Design review: a minibinder against carbon monoxide dehydrogenase subunit G

The binder covers a face of carbon monoxide dehydrogenase subunit G built from one long helix, the neighboring strands and short loops rich in glycine, alanine and proline. Much of this face is nonpolar, and lysines are scattered across it. Structures and binding effects alike were computed, not measured, and any of them could be wrong.

Target sequence: MELSDEIVINAPKARVYAALNDPEVLQKCIPGCEELIKHSDEALEAKVVLKVGPVKAKFSGDVQLDTSGAPDSFSLTGKGNGGAAGHAKGGADVTLTEVGDTTVLRYEAKADIGGKLAQLGSRLIQSTAKKLAAKFFKSFAEEMDADRVA

Starting binder, 92 residues: NNSSSSSEKFKEFFFIFDLALIFIRSGKVEIEFDEEEEEEFKNDLDDEFREEIQYQYYFLEDLIEEDGGEYSEEELKELIKMKSFLKRLLDN

Computed backbone of the complex, before any changes:
Amino acid sequence: MELSDEIVINAPKARVYAALNDPEVLQKCIPGCEELIKHSDEALEAKVVLKVGPVKAKFSGDVQLDTSGAPDSFSLTGKGNGGAAGHAKGGADVTLTEVGDTTVLRYEAKADIGGKLAQLGSRLIQSTAKKLAAKFFKSFAEEMDADRVA
Amino acid sequence: NNSSSSSEKFKEFFFIFDLALIFIRSGKVEIEFDEEEEEEFKNDLDDEFREEIQYQYYFLEDLIEEDGGEYSEEELKELIKMKSFLKRLLDN
Repeated sequence: MELSDEIVINAPKARVYAALNDPEVLQKCIPGCEELIKHSDEALEAKVVLKVGPVKAKFSGDVQLDTSGAPDSFSLTGKGNGGAAGHAKGGADVTLTEVGDTTVLRYEAKADIGGKLAQLGSRLIQSTAKKLAAKFFKSFAEEMDADRVA
Repeated sequence: NNSSSSSEKFKEFFFIFDLALIFIRSGKVEIEFDEEEEEEFKNDLDDEFREEIQYQYYFLEDLIEEDGGEYSEEELKELIKMKSFLKRLLDN
């Protein structure tokens, strides 16, 4: 399943790229993220708490970054292992293009779910995942605007 | 304050349950239930969402019965808690 979109950020490309690699910025933008630990340039660990009604779920996950295309491109990948229930892989590819004093950020996000988990279908996973991705990048753009220095 | 978005709340609820299943082995999932909020949540259920809860309940029941031995005690405890919560929603 794929989602792509494009946003304009009022910041130079180098500043946008640095922020995408800043755990403090990322933690602010990831919904429900309580802790984001950078183990290396390309390995992060996120601790997330989500709550809806009576349900509160805490989990952690590893995220791999690919910064080999710096400062023009950036990728991330996460994997879920549900054991006998199945597995999931998700990721996003980001491309930055500088236009004057701004940066156009294009992203393509996708997720693959396999095994018995696929029987649950995409009842709500895809639409909710799209909303979370959009919320992340909207928050990111707002963070870049707030950090702007005249 | 959220009565106008009960459909959205249930969509997000199922997303959390699906994420817990996706990350059960890799994400050290801990799931908790607030008994005071459970009754309000039950009162907002309609037939469509009740059917979705029933589907998820039987998915978990089959997973635990057929493949439970492949999970650790900690993982199985979380799966059983999830199944038990869905059963409580269905029993009322």

On the target, the helix offers Leu117, Leu120, Leu124, Ile125 and Leu132, with Lys116 and Lys131 among them. The strands add Val52, Val55, Phe59 and Ala88, and the loops add Pro54 and Ala84. The binder's first helix, residues 8 to 24, lies over much of this surface. Its first strand pairs with the target through backbone hydrogen bonds from Glu30 to Lys58 and from Glu32 to Lys56. Its third helix brings Phe59 and Leu63 to the nonpolar patch, while Glu66 and Asp67 form salt bridges with Lys116.

The first step combined Leu21→Asp + Asp67→Pro. Leu21, in the binder's first helix, packed against target Leu117; Asp67, in the third helix, packed against Ala84 and paired with Lys116. The variant was predicted to bind much more weakly, so the working design stayed as it was. Asp21 kept only a marginal contact with Leu117, and Pro67 had no steady one. A likely reason is that a charge replaced a nonpolar side chain at one site while a salt bridge vanished at the other; the two effects cannot be separated.

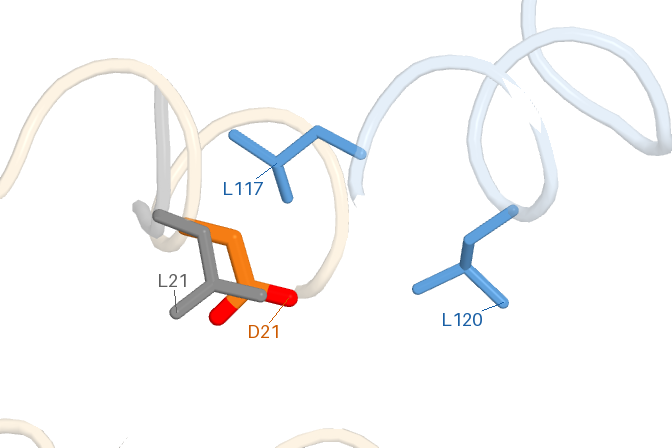
Leu21→Asp, with the old side chain in gray, the new one in orange and target residues Leu117 and Leu120 in blue. Only one of the repeated predictions is pictured each time, with dashes for its possible hydrogen bonds; the text goes by what most predictions agree on, which may be fewer bonds.

Next came Phe14→Met + Ser26→Asp. Phe14, in the first helix, sat against target Leu124. Ser26, in the loop after that helix, held Asn81 through packing and hydrogen bonds from both its backbone and its side chain. Predicted binding was about as tight as before, and the working design was kept. Met14 still packed against Leu124, as another nonpolar side chain might, but Asp26 had no steady target contact. The hold on Asn81 may therefore matter little, unless Met14 made up for its loss.

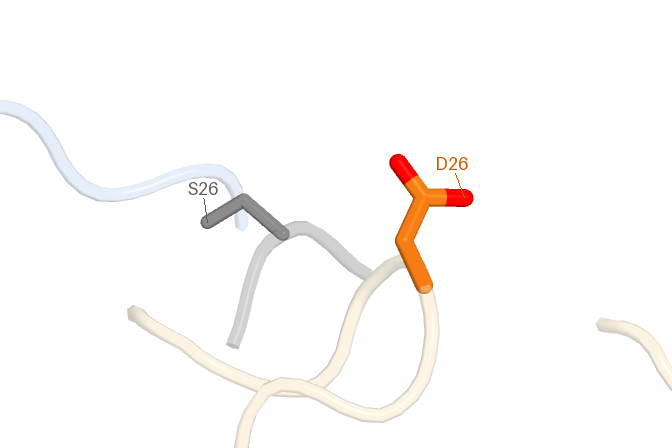
Ser26→Asp, with the old binder laid onto the new pose; no target residue is close enough to be drawn.

The following step tried Ile22→Phe + Glu38→Gln. Ile22, near the end of the first helix, packed against Gly80, Ala88 and Leu117 and made backbone hydrogen bonds with Asn81 and Gly82. Glu38, in the second helix, only grazed Pro54. This pair was predicted to bind more weakly and was not carried forward. Phe22 kept the backbone bonds and reached His87 and Ile113, but lost its packing on Gly80. The ring may simply be too bulky for this spot; Gln38 touched Pro54 as lightly as Glu38 had.

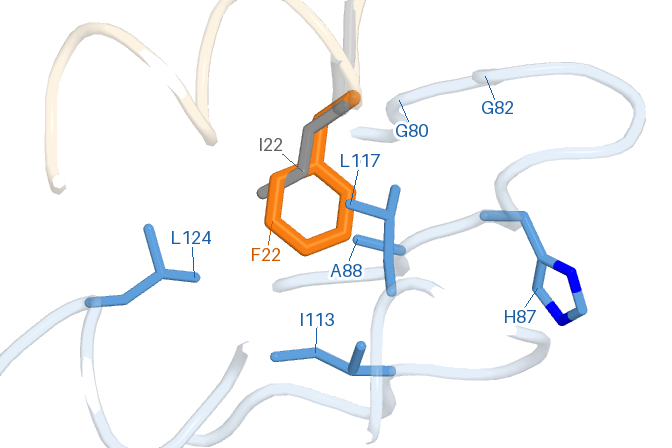
Ile22→Phe beside target residues Gly80, Gly82, His87, Ala88, Ile113, Leu117 and Leu124.

Position 22 changed again in Ile22→Leu + Asp34→Ile. Ile22 had the contacts just described, and Asp34, in the loop after the first strand, packed against Pro54 and shared a backbone hydrogen bond with it. The result was predicted to be roughly level with the working design, which did not change. Leu22 kept the backbone bonds and packed against Gly86, His87, Ala88, Ile113 and Leu117. Ile34 kept its bond to Pro54 and added packing on Lys51. Leucine is close to isoleucine in size and equally nonpolar, which may explain why little shifted.

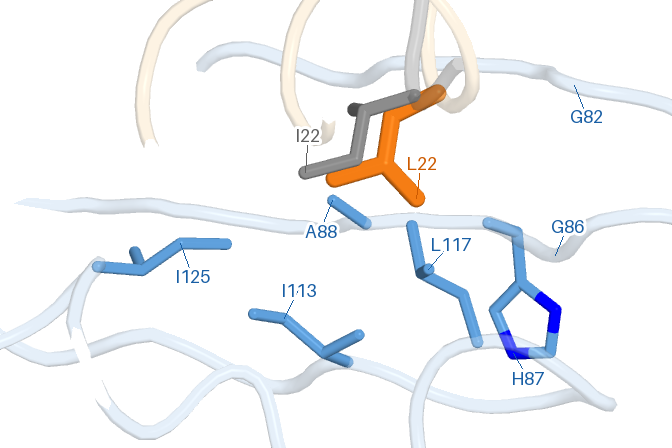
Ile22→Leu beside target residues Gly82, Gly86, His87, Ala88, Ile113, Leu117 and Ile125.

Leu21→Arg + Ile22→Val altered two neighbors in the first helix, the first packed on Leu117, the second on Gly80, Ala88 and Leu117. The variant was predicted to bind more weakly, and the working design stood. Yet Arg21 still lay against Leu117, and Val22 kept every contact of Ile22. The likelier weakness is a positive charge set against a nonpolar leucine, though the smaller valine may have contributed.

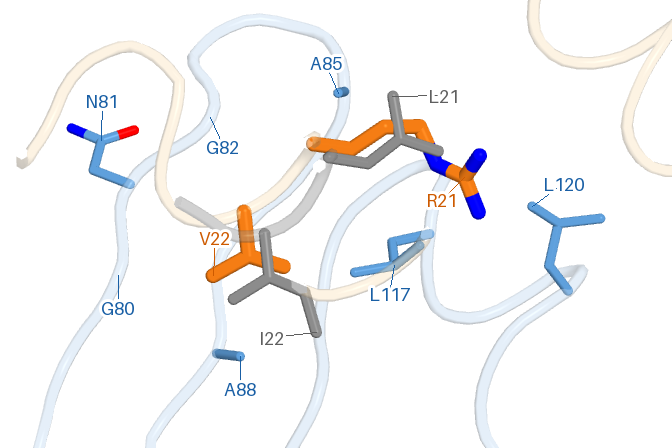
Leu21→Arg and Ile22→Val beside target residues Gly80, Asn81, Gly82, Ala85, Ala88, Leu117 and Leu120.

In Glu12→Lys + Leu21→Met, both sites lie in the first helix: Glu12 packed against Val52, and Leu21 against Leu117. Predicted binding hardly moved, and neither change was kept. Lys12 still packed against Val52, and its side chain gained a hydrogen bond to the backbone of Lys51. Met21 stayed on Leu117, plausibly because it is nonpolar like the leucine it replaced.

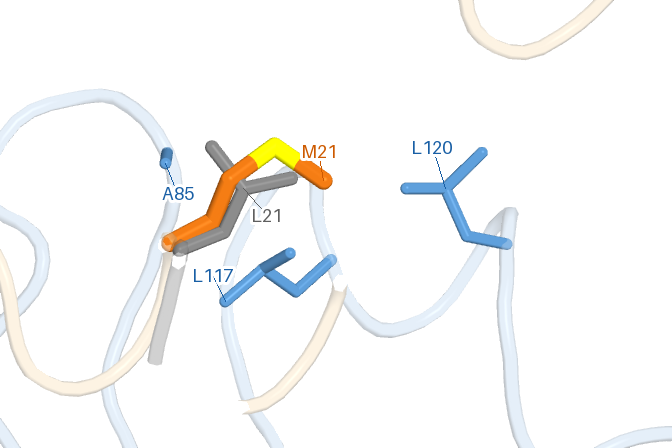
Leu21→Met beside target residues Ala85, Leu117 and Leu120.

Asp18→Ile + Lys28→Arg came next. Asp18, in the first helix, packed against Ile125, an awkward neighbor for a charged side chain. Lys28, in the loop before the first strand, made only slight contact with Lys58 and Ser60. The pair was predicted to bind more tightly, and both changes entered the working design. Ile18 packed against Leu120 as well as Ile125, while Arg28 brushed Glu45, Lys58 and Phe59. Matching a nonpolar side chain to nonpolar neighbors is a likely cause, but the share owed to Arg28 is unknown.

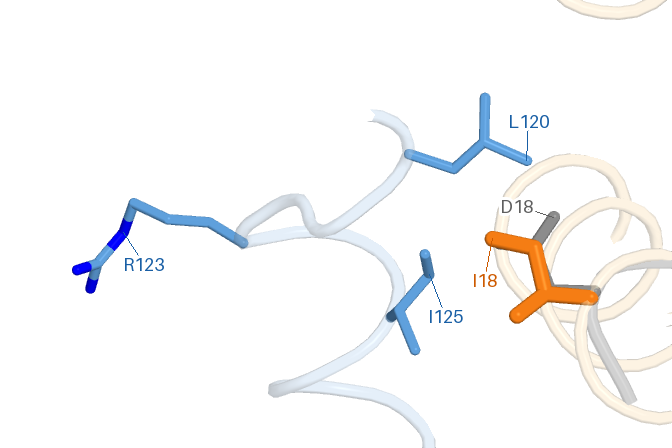
Asp18→Ile beside target residues Leu120, Arg123 and Ile125.

With those two changes in place, Ile22→Met + Phe49→Thr was tried. Ile22 now packed against Gly80 and Ala88, with its backbone bonds to Asn81 and Gly82 intact; Phe49, in the third helix, lightly touched Leu124. This variant was predicted to bind more weakly, so the working design held. Met22 kept the backbone bonds and packed against Gly86, His87 and Ala88, but Thr49 had no steady contact. Ile18 also lost its packing on Ile125. Losing a large nonpolar ring at position 49 may have hurt, though methionine at 22 is equally open to blame.

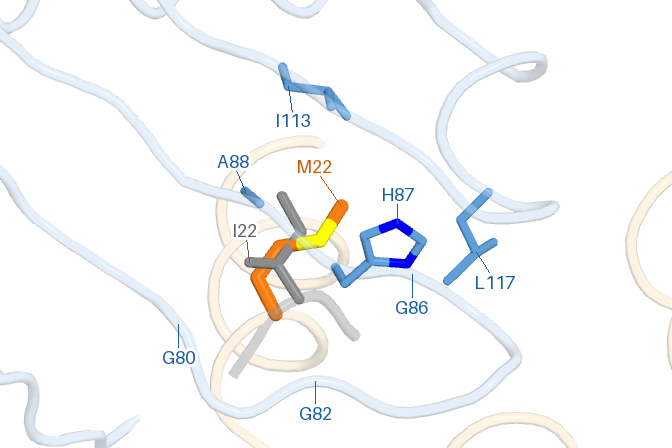
Ile22→Met beside target residues Gly80, Gly82, Gly86, His87, Ala88, Ile113 and Leu117.

Lys9→Ile + Ser26→Glu returned to the loop. Lys9, early in the first helix, only skimmed Val52, while Ser26 packed against Asn81 and bonded to it. The outcome was predicted to be about even, and the working design was retained. Ile9 touched Val52 no more firmly, and Glu26 had no steady target contact. Elsewhere, the side chain of Arg28 gained a hydrogen bond to the backbone of Ser60, which may have offset the loss at Asn81.

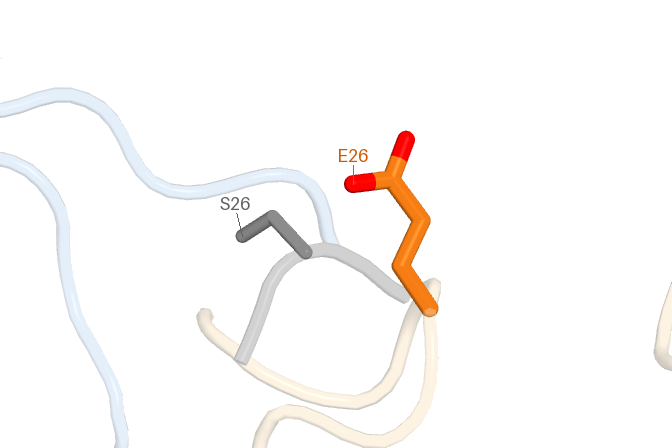
Ser26→Glu, with the old binder laid onto the new pose; no target residue is close enough to be drawn.

Glu12→Leu + Arg28→Glu followed. Glu12 packed against Val52 and formed a salt bridge with Lys131; Arg28 lightly touched Glu45, Lys58 and Phe59. No real difference in binding was predicted, and the working design went on unchanged. Leu12 kept Val52 but could not keep the salt bridge, and Glu28 gained a backbone hydrogen bond with Ser60. The contacts do not settle whether these effects canceled or each was small.

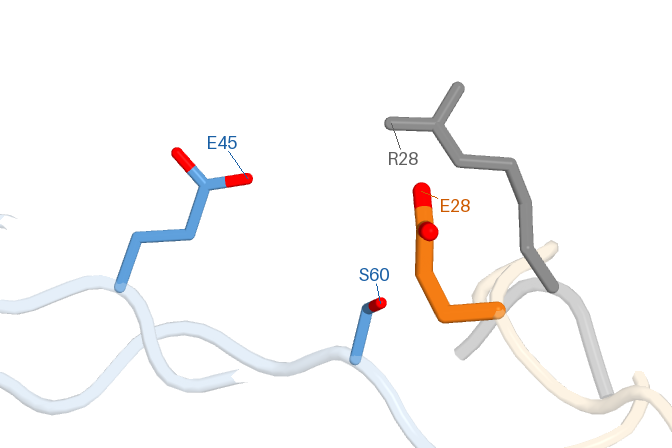
Arg28→Glu beside target residues Glu45 and Ser60.

Ser26→Glu came back, this time as Ser26→Glu + Lys81→Ala. Ser26 still had its packing and hydrogen bonds at Asn81, while Lys81, in the binder's fourth helix, had no steady target contact. The variant was predicted to bind more tightly, and both changes joined the working design. Neither Glu26 nor Ala81 held the target steadily. Phe23 gained packing on Phe59, and Arg28 a side-chain bond to the backbone of Ser60, but both had also appeared when Glu26 was paired with Ile9. The contacts therefore do not explain the gain.

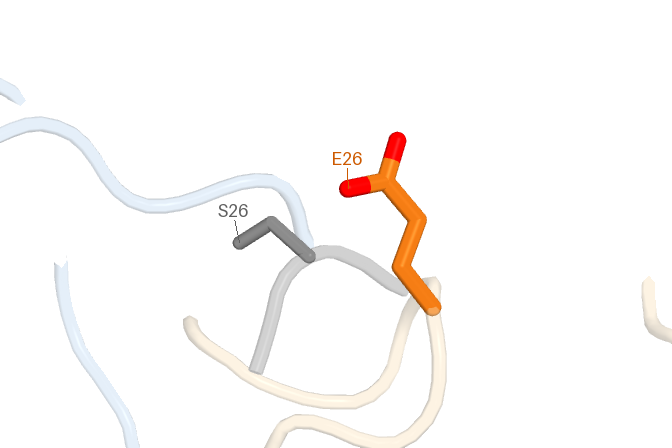
Ser26→Glu, with the old binder laid onto the new pose; no target residue is close enough to be drawn.

Glu12→Met + Phe59→Leu then tested two packing sites. Glu12 lay against Val52, and the binder's Phe59, in the third helix, covered Lys116, Leu117 and Leu120. The prediction was weaker binding, and the working design remained. Met12 kept Val52 and added Thr128, but Leu59 held only Leu120. The smaller side chain at 59 probably covers less of the target helix; backbone bonds from Ile22 and Arg25 to Asn81 were lost as well.

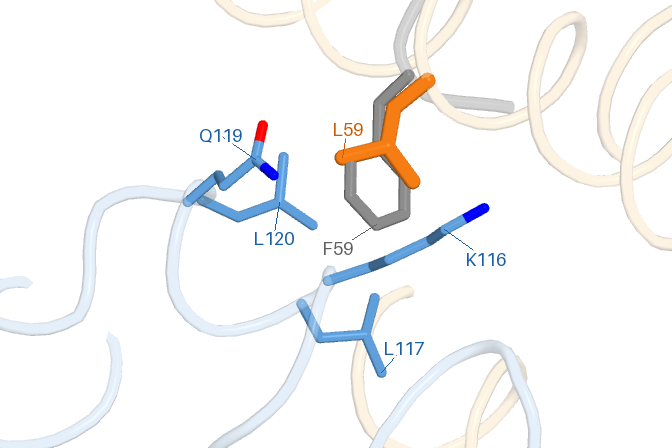
Phe59→Leu beside target residues Lys116, Leu117, Gln119 and Leu120.

For Glu12→Arg + Glu38→Ile, the old residues packed against Val52 and Pro54 respectively. This too was predicted to bind more weakly, leaving the working design in place. Arg12 and Ile38 kept those same partners. The clearest loss lay elsewhere: Asp67 let go of Ala84 and its salt bridge with Lys116, which may account for part of the drop.

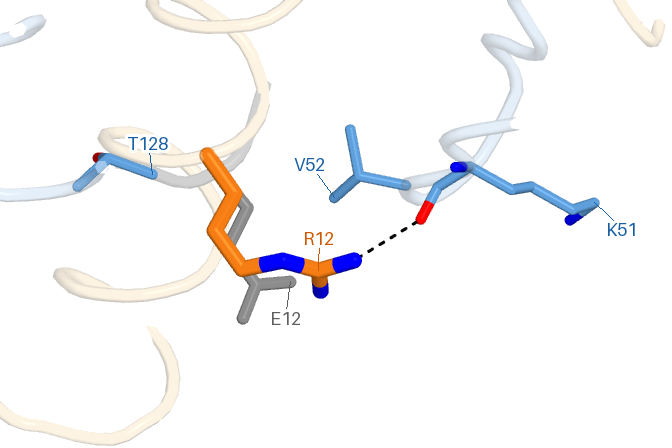
Glu12→Arg beside target residues Lys51, Val52 and Thr128.

Glu52→Met + Phe59→Ile changed two sites in the third helix. Glu52 paired with target Arg123 and packed against Leu124; Phe59 covered Lys116, Leu117 and Leu120. Weaker binding was predicted, and neither change was adopted. Met52 could form no salt bridge and scarcely reached Leu124, while Ile59 lost Leu117. The missing charge pair and the smaller side chain are both plausible causes.

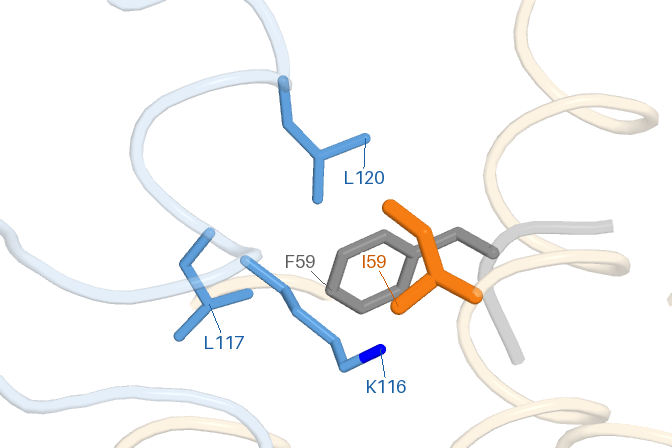
Phe59→Ile beside target residues Lys116, Leu117 and Leu120.

In Glu39→Lys + Tyr55→Lys, Glu39, in the second helix, had no steady target contact, whereas Tyr55, in the third, packed against Leu120 and Arg123. Binding was predicted to be much the same, and the working design was not altered. Lys39 also stayed clear of the target, and Lys55 lost both of Tyr55's contacts, perhaps because its charge matches that of Arg123. Phe59 picked up Ala85 and Gln119, which may have compensated.

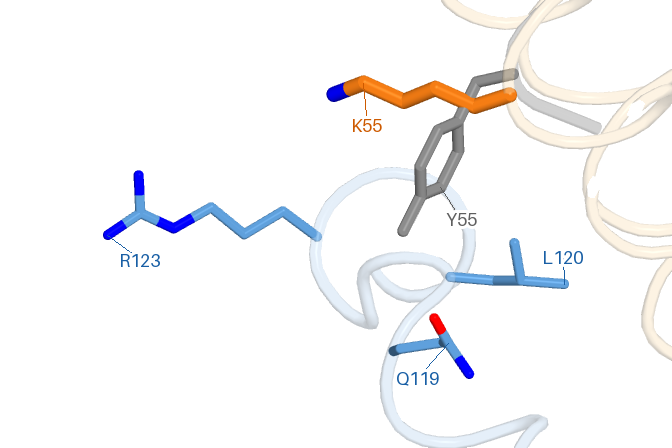
Tyr55→Lys beside target residues Gln119, Leu120 and Arg123.

Arg25→Phe + Phe41→Asn was the next step. Arg25, in the loop after the first helix, packed against Asn81, Gly82 and Gly83 and made a backbone hydrogen bond with Asn81; Phe41, in the second helix, packed against Pro54. The variant was predicted to bind much more weakly, and the working design was left alone. The model gave no placement reliable enough to read new contacts from. Swapping a nonpolar ring for polar asparagine beside Pro54 may have contributed, but the contacts cannot divide the blame.

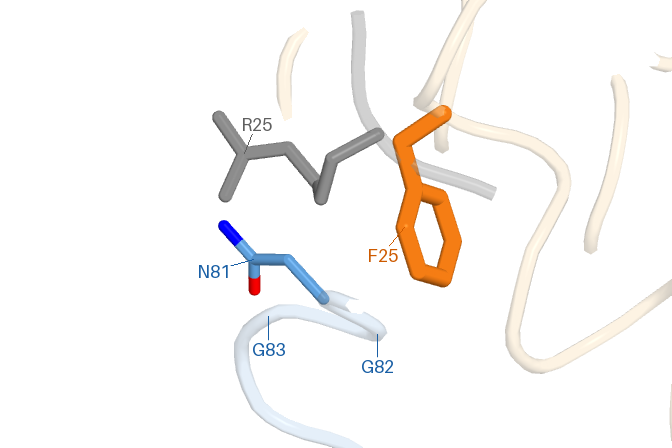
Arg25→Phe, with the variant laid onto the earlier design's pose, beside target residues Asn81, Gly82 and Gly83.

The best design overall was thus the working design carrying Asp18→Ile, Lys28→Arg, Ser26→Glu and Lys81→Ala. It is predicted to bind much more tightly than the start. In its modelled complex, Ile18 packs against Leu120, Gly121, Leu124 and Ile125, and Arg28 forms a salt bridge with Asp62.

Final binder: NNSSSSSEKFKEFFFIFILALIFIREGRVEIEFDEEEEEEFKNDLDDEFREEIQYQYYFLEDLIEEDGGEYSEEELKELIAMKSFLKRLLDN

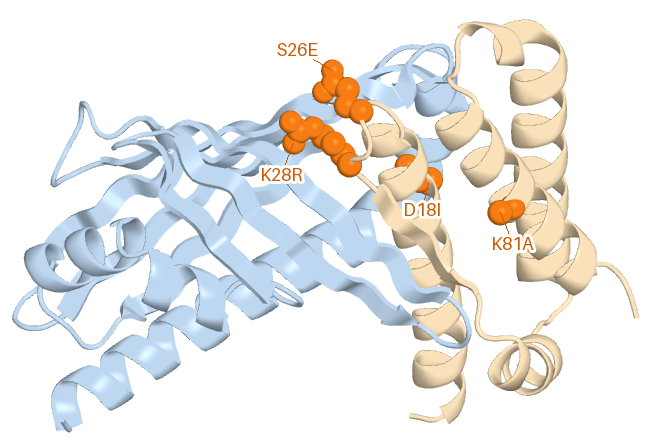
The whole final complex, with the target in pale blue, the binder in pale orange and the side chains that differ from the start as orange spheres.

What this target appears to want is a nonpolar first helix set against its own long helix. The predictions favor isoleucine at binder position 18, and leucine or methionine at 21, where both steps that brought in a charge fared worse. At 22 they favor isoleucine or leucine; valine, phenylalanine and methionine each appeared in a weaker variant, always with a second change. Phenylalanine at 59 looks worth keeping, since leucine and isoleucine both came with losses, again in company.

Around that core, acidic side chains suit the target's basic ones: Glu52 faces Arg123, and Glu66 and Asp67 face Lys116. Arginine at 28 belongs to the best design, though glutamate there once did about as well. Position 26 does not seem to need its hold on Asn81, and Tyr55 may be replaceable. Position 12 remains open, because lysine and leucine held level while methionine and arginine came with losses. The predictions advise against charges at 21, smaller side chains at 59, and changing Arg25 and Phe41 together. Since every step joined two changes, testing them singly would be the most useful next work.